The target was a DUF11 domain-containing protein from a Bacteroidota bacterium.

Target sequence: MSQTVRVLGAGVGLLLVGAGCKREKKDAATDAGHGAVTTVEVLLTQGPDSVRGRYKDPDGPGGRPPTIDTLHPRPGVMYTYTLRVLNESGNPVEDLTAVITQEEKNTHRFFLLPQPDSLAQITPTDSDDLGRPVGAKGTWKQGPDTLPTGTVRIVLKHYLSPSDKNFGLERGSTDLDVTLPVQIRL

Starting binder sequence: QPPPPQFRLDRVSDADLEEIAAFAPAGERAEFRKIFRQLPRGYVREVLAFLRANPDAAPAVFEEARRLFQ

Predicted structure:
């Protein structure tokens, strides 16, 4: 029983055989153009107020350094946040967010990690089919201006199965890991 | 030295998705396209490589994939 069962186990979840995903060369050139990301956007809104910041790296590793906006939220405000994931290298711009949040939501999760922890209280409000967060939208309660400077780290995890998503940051490969500065506006 | 952030979605290519689904019975191909598009690309490529070499294993492979997505 058989080569099939052993390879399937390896193929389906028991062996993360280079799920760090560098295995053979990947002719990444062709695949990198498909699914490549240039931009992660954070949008905070409350009524007519909006705060936007983008992490842009169109050249990828080894190219020019990324362009990183600083977020300037007002202290104490309860924002709604939304994330967008874009490939702006082509025309038209490819918005990859809906793919993640609709077709692939049961195996993906965004984490928004403020540093220090008290910088903001960030809570997803979207859900996958199994009731777990996707993390592409939610609430962002901005902390007070007594600690006006910090960062938010945005991580997108991709899991080998829906059940692995229950383990949060401890499992899955990492598709995105970017950090934006935050300076609370007085 | 931590590696720089990797800016890519780890998505299965459309070509690989169609090829792996073709190992399924015609009436089940849409189901398995939905399943395999959700998995990391490297993993699907491993499964594809296995199926190319072992096409008679396809029913067992697809049954396991279905089980993971219950």
């Amino acid at each position: 029983m058989s080569q099939t069962v052993r390879v399937l186990g390896a193929g389906v979840g028991l062996l993360l055989v280079g799920a760090g995903c560098k295995r053979e060369k990947k002719d990444a050139a062709t695949d990198a153009g498909h699914g490549a990301v240039t931009t992660v956007e954070v949008l905070l809104t409350q009524g007519p107020d909006s705060v936007r910041g983008r992490y842009k790296d169109p050249d990828g590793p080894g190219g020019r350094p990324p362009t990183i906006d600083t977020l300037h939220p007002r202290p104490g405000v309860m924002y709604t946040y939304t994330l967008r994931v874009l490939n702006e290298s082509g025309n038209p711009v490819e918005d990859l967010t809906a793919v993640i949040t609709q077709e692939e939501k049961n195996t993906h999760r965004f984490f928004l990690l403020p540093q220090p922890d008290s910088l903001a209280q960030i809570t997803p409000t979207d859900s996958d089919d199994l009731g777990r967060p996707v993390g592409a939208k939610g609430t962002w309660k901005q902390g007070p201006d007594t600690l006006p400077t910090g960062t938010v780290r945005i991580v997108l995890k991709h899991y080998l199965s829906p059940s692995d998503k229950n383990f949060g940051l401890e499992r899955g490969s990492t598709d995105l890991d970017v950090t934006l500065p935050v300076q609370i506006r007085l | 030295q931590p590696p720089p952030p990797q800016f890519r979605l780890d998505r299965v290519s459309d070509a690989d998705l169609e090829e792996i689904a073709a190992f399924a019975p015609a009436g089940e191909r849409a189901e398995f396209r939905k399943i395999f598009r959700q998995l990391p690309r490297g993993y699907v490529r491993e499964v594809l490589a296995f199926l190319r070499a072992n096409p008679d294993a396809a029913p067992a492979v697809f049954e396991e994939a279905r089980r993971l997505f219950q």

All structures, and all gains or losses in binding, were computed rather than measured.

## Design 1

For the binder carrying A60E, predicted association was disfavored relative to the parent sequence. Binder A60, in helix 4, had made no steady target contact, and the variant could not be placed confidently. The contacts did not explain the loss.

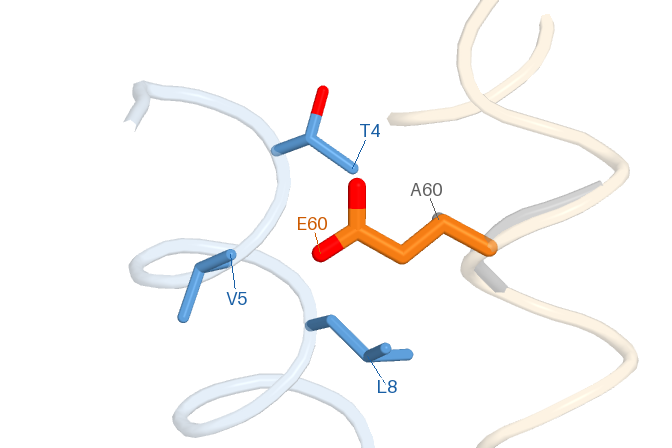
A60E overlaid on the parent pose near target T4, V5 and L8, with the old side chain gray, the new one orange and target residues blue. Dashes in these pictures mark polar contacts in a single prediction; only those that persist from model to model count as bonds in the text.

## Design 2

F7A+D10F+Q38N destabilized the modelled complex, leaving no reliable pose. Binder loop residue F7 had packed against target V37, T38, V40, Y55, D57, L176 and V178. Binder D10 had formed backbone hydrogen bonds with target H158 and D175, and Q38, in helix 2, with target T107 and H158. Losing the aromatic ring was a plausible cause, but no change was isolated.

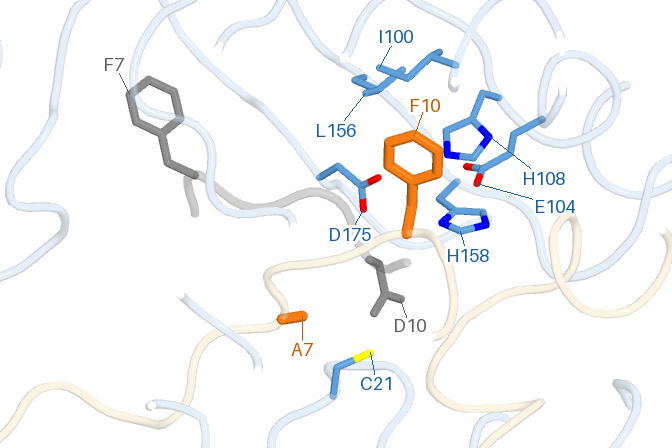
F7A and D10F overlaid on the parent pose near target I100, H108, H158 and D175.

## Design 3

For the R37Y variant, predicted binding strength fell. Binder R37, in helix 2, had only grazed target E103 and E104, and the variant's placement was uncertain. A positive charge may have suited these acidic neighbors better than a neutral ring.

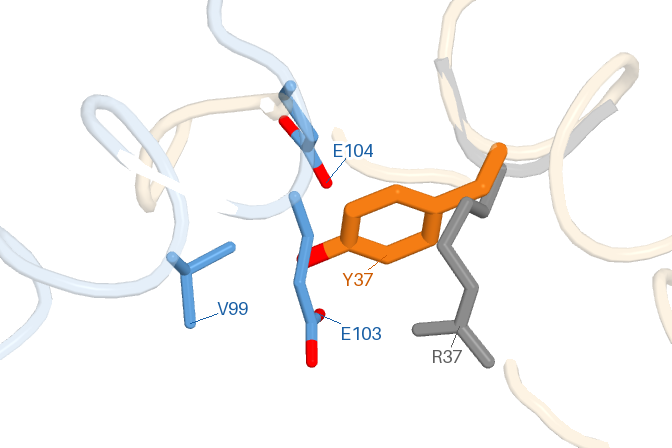
R37Y overlaid on the parent pose near target V99, E103 and E104.

## Design 4

The computed effect of R45A on binding was about neutral. Binder R45, in helix 3, had formed a salt bridge with target D31, whereas alanine packed against target R23. The bridge appeared dispensable, perhaps because binder R41 also paired with target D31. The parent sequence was retained.

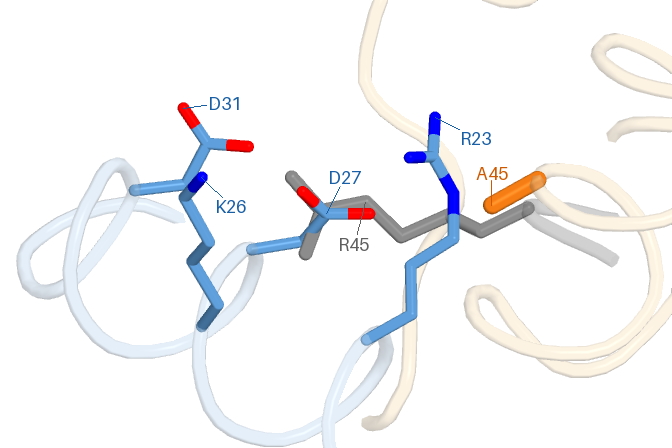
R45A near target R23, D27 and D31.

## Design 5

Adding P40H+F69M was expected to weaken binding. Binder loop residue P40 had rested on target H158, Y159 and L160, and F69, in helix 4, on target T107 and P162. No dependable pose emerged, and the two effects could not be separated.

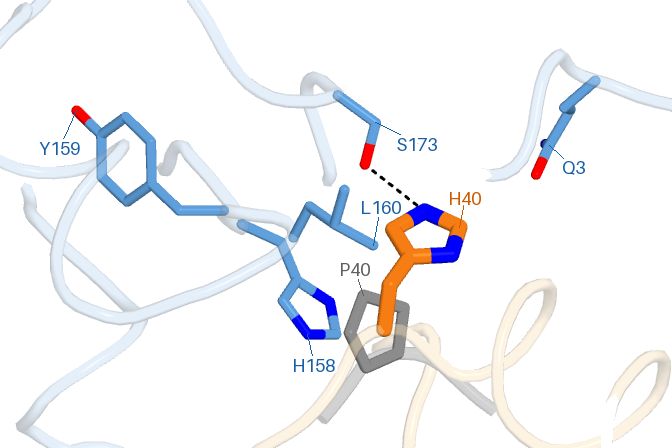
P40H near target H158, Y159, L160 and S173.

## Design 6

With Q6G+F7M+G42E, predicted association was favored over the parent sequence. Binder M7 kept packing against target V37, T38, Y55 and L176 and added a backbone-to-backbone hydrogen bond with target V37, while binder L9 gained contact with target L176. Position 6 remained peripheral, and position 42, in helix 3, still lacked a steady partner. Flexible methionine and glycine may have let the loop settle against the target, although credit could not be divided. This variant became the parent sequence.

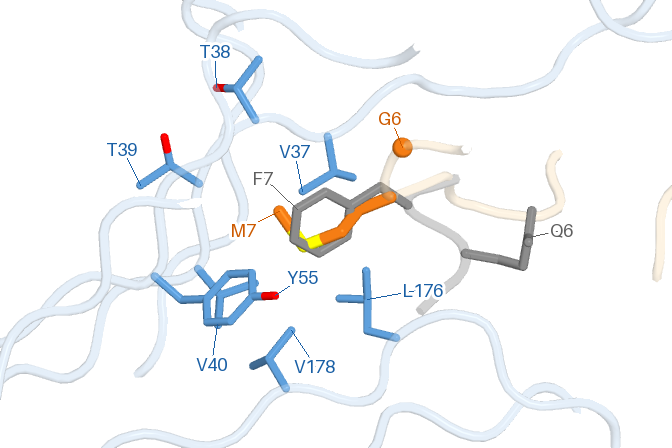
F7M and Q6G near target V37, T38, Y55 and L176.

## Design 7

E64D was predicted to destabilize the complex. Binder E64, in helix 4, had packed against target L8, but aspartate only brushed target G11 and V12. Because the charge was conserved, the loss probably reflected the shorter side chain.

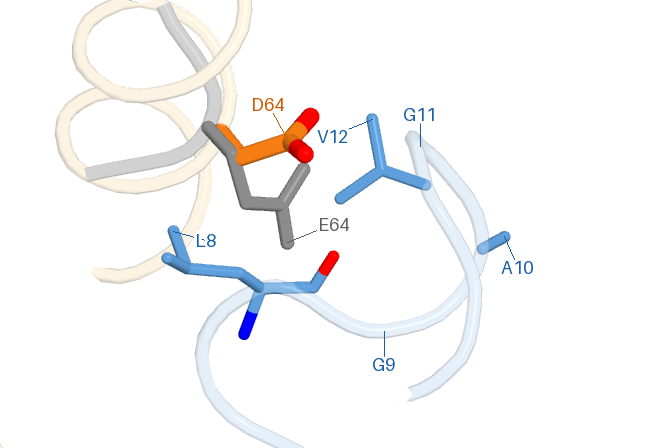
E64D near target L8, G11 and V12.

## Design 8

For the P40H+D56G variant, computed binding strength grew, and both changes were carried forward. Binder H40 preserved proline's packing against target H158, Y159 and L160 and added hydrogen bonds to target S173 and the H158 backbone. Position 56, in helix 4, had no steady contact before or after. Histidine's polar ring offered a likely explanation, but it was not isolated, and Design 5 had fared worse with H40 among different accompanying changes.

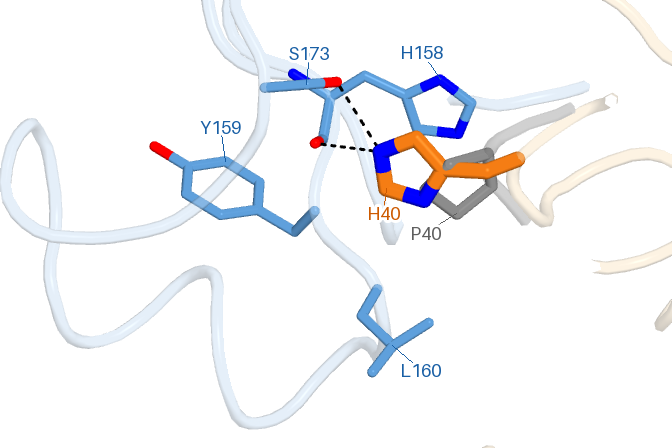
P40H near target H158, Y159, L160 and S173.

## Design 9

The predicted effect of G6F+E46W was a large reduction in binding, with no confident placement. Binder G6 had lightly touched target G60 and P61, and E46, in helix 3, had formed a salt bridge with target R23. Lost loop flexibility, the lost charge pair or the bulk of the new rings could have been responsible.

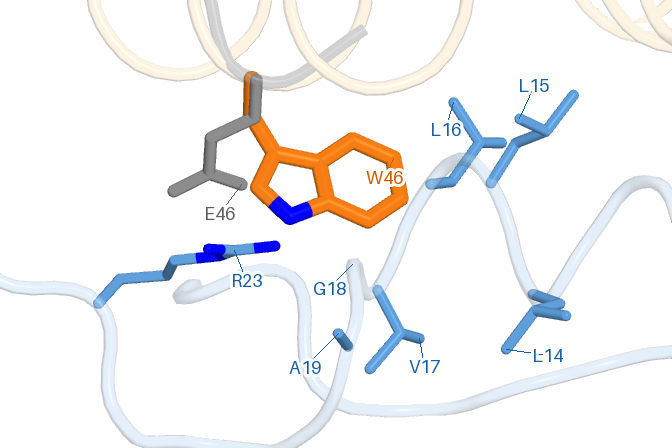
E46W overlaid on the parent pose near target L16, V17 and R23.

## Design 10

Adding L39N+F50Q was expected to make binding weaker. Binder loop position 39 stayed at the fringe of target H158 and L160, and position 50, in helix 3, had no steady contact in this parent or the variant. The pose shifted, possibly because replacing two hydrophobic residues with polar ones disturbed the binder's own packing.

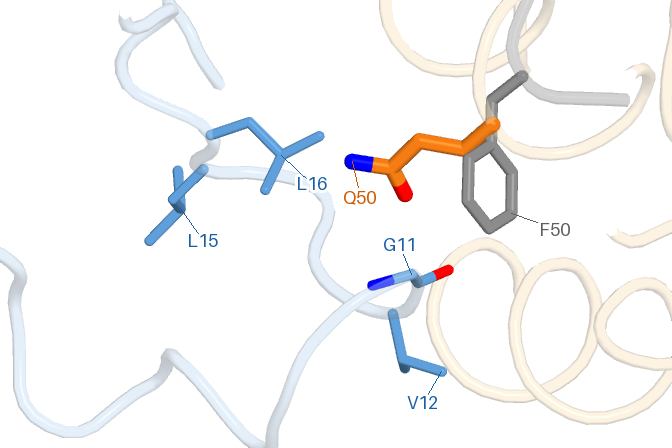
F50Q near target G11, V12, L15 and L16.

## Design 11

For the binder carrying R8I+L39R, modelled association was strongly disfavored, and the pose was unresolved. Binder loop residue R8 had hydrogen-bonded to the backbone of target D31 and H34, which an isoleucine side chain cannot do. Arginine also put a charge at position 39, where leucine had skimmed target H158 and L160. Either change could have contributed.

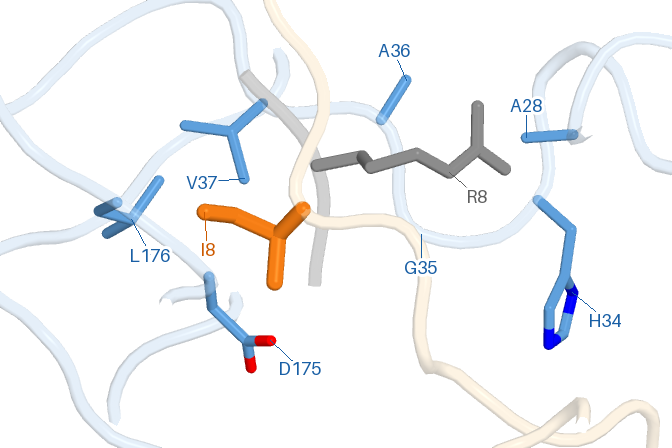
R8I overlaid on the parent pose near target H34, G35, A36 and V37.

## Design 12

P5F greatly destabilized the computed complex, which no longer had a trustworthy arrangement. Binder P5 had made only slight contact with target P61, too little to explain the result. Proline may instead have helped by restraining the N-terminal loop.

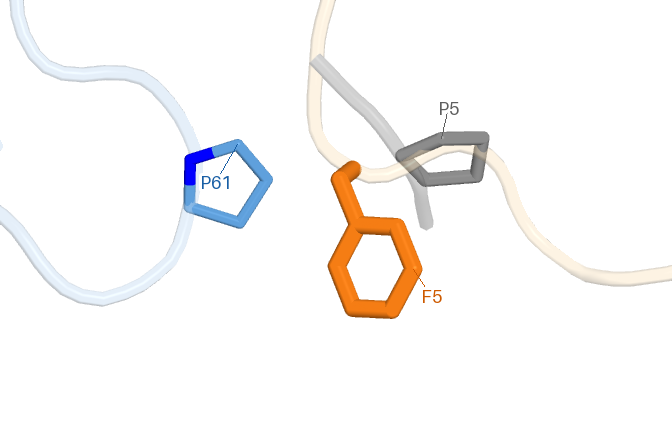
P5F near target P61.

## Design 13

For the D10E+E42D variant, predicted binding strength dropped sharply, and no pose was convincing. Binder D10 had packed against target H158 and formed backbone hydrogen bonds with it and with target D175, despite the latter's like charge. Binder E42 had lain near another acid, target D31. Both changes preserved charge, suggesting that side-chain length or backbone preference mattered at one or both sites.

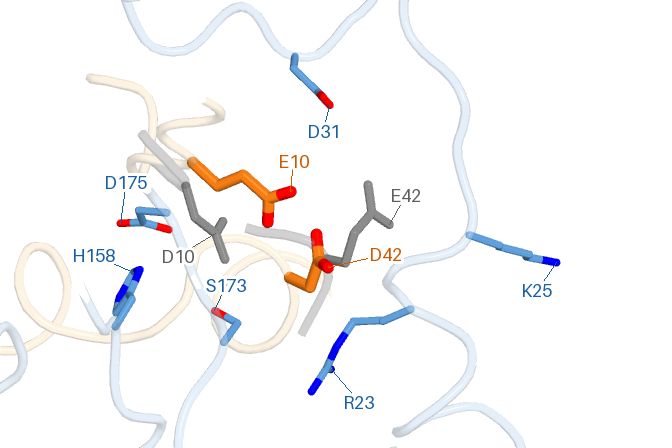
D10E and E42D near target R23, D31, H158 and D175.

## Design 14

The computed effect of L39M was an improvement, and it joined the parent sequence. Where leucine had only grazed target H158 and L160, binder M39 formed a backbone hydrogen bond with target H158. The pose shifted, bringing binder R11 against target H34 and binder V47 against target L16. An unbranched hydrophobic side chain may have allowed closer seating, consistent with the poorer designs containing asparagine or arginine here.

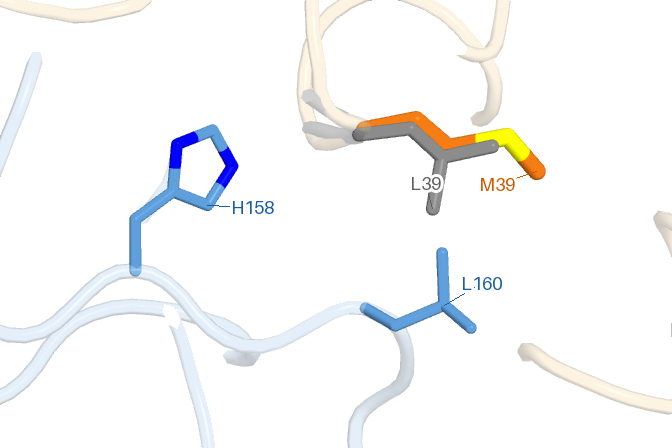
L39M near target H158 and L160.

## Design 15

Adding M7A+H40G was expected to make binding much weaker, and the binder could not be positioned reliably. Binder M7 had packed against target V37, T38, Y55, D57 and L176, while H40 had covered target H158 through L160 and hydrogen-bonded to target H158 and S173. Truncating both probably removed two anchors, although their separate costs were unknown.

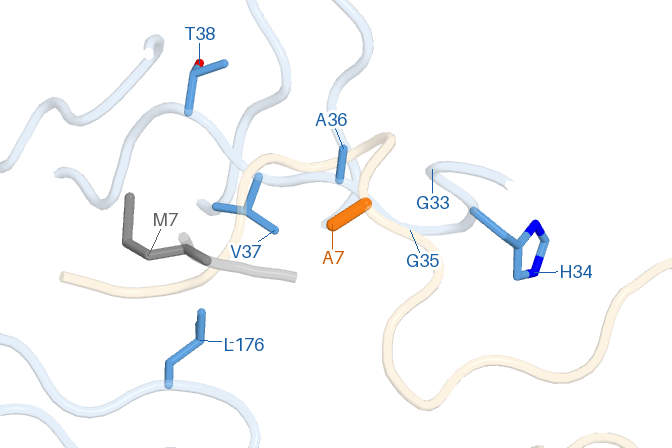
M7A overlaid on the parent pose near target V37, T38 and L176.

## Design 16

With A65V+F69M, both in helix 4, predicted association was favored over the parent sequence, and the pair was kept. Position 65 made no steady contact as either residue. Binder M69 retained phenylalanine's packing against target P162 but not T107. Binder Q38 and Y43 also stopped packing against target E104 and L16, respectively. The contacts did not account for the gain, and F69M had accompanied a loss in Design 5.

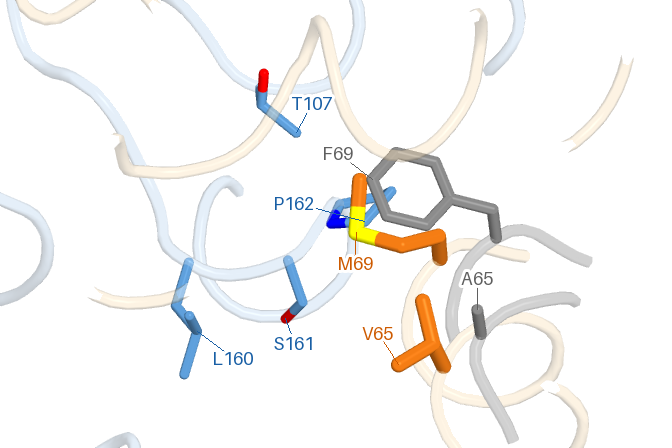
F69M and A65V near target T107, L160, S161 and P162.

## Final sequence and target preferences

Design 16 was the best overall, with a confidently modelled interface and far better predicted binding than the starting binder. It carried Q6G+F7M+L39M+H40 in place of the original residues at those positions, together with G42E+D56G+A65V+F69M.

Final binder sequence: QPPPPGMRLDRVSDADLEEIAAFAPAGERAEFRKIFRQMHREYVREVLAFLRANPGAAPAVFEEVRRLMQ

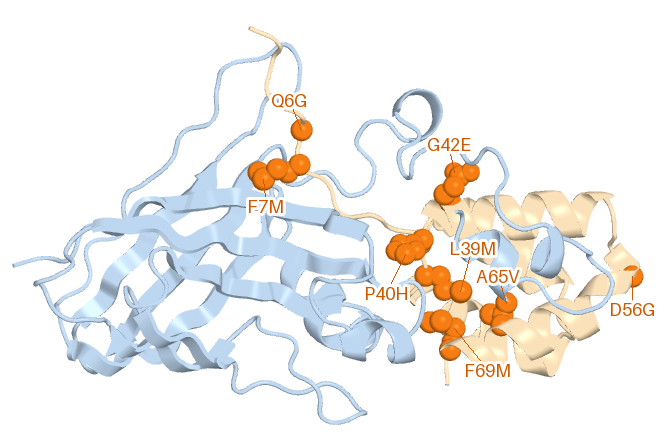
The final complex, with the target pale blue, the binder pale orange and side chains that differ from the start as orange spheres.

The predictions favored two main contact regions. In the first, the binder's N-terminal loop paired its backbone with target G35 and V37. It offered hydrophobic side chains, M7 to target V37, Y55 and L176 and L9 to target V37, L96, I100 and L176, while R8 hydrogen-bonded to the target H34 backbone. In the second, binder D10, Q38 and H40 hydrogen-bonded around target H158, with H40 supplying a ring that both packed there and reached target S173. Methionine was preferred at neighboring position 39.

At the edges, the models paired binder R41 and E42 with the oppositely charged target D31 and R23, and placed hydrophobic Y43, V47 and M69 against target L160, L8 and P162, respectively. Binder R45 appeared replaceable.

The predictions argued against P5F, R37Y, A60E and E64D individually. Less certainly, because the changes came in combinations, they disfavored truncating position 7 or 40, replacing R8 or D10, placing polar residues at 39, and adding bulky rings at 6 or 46.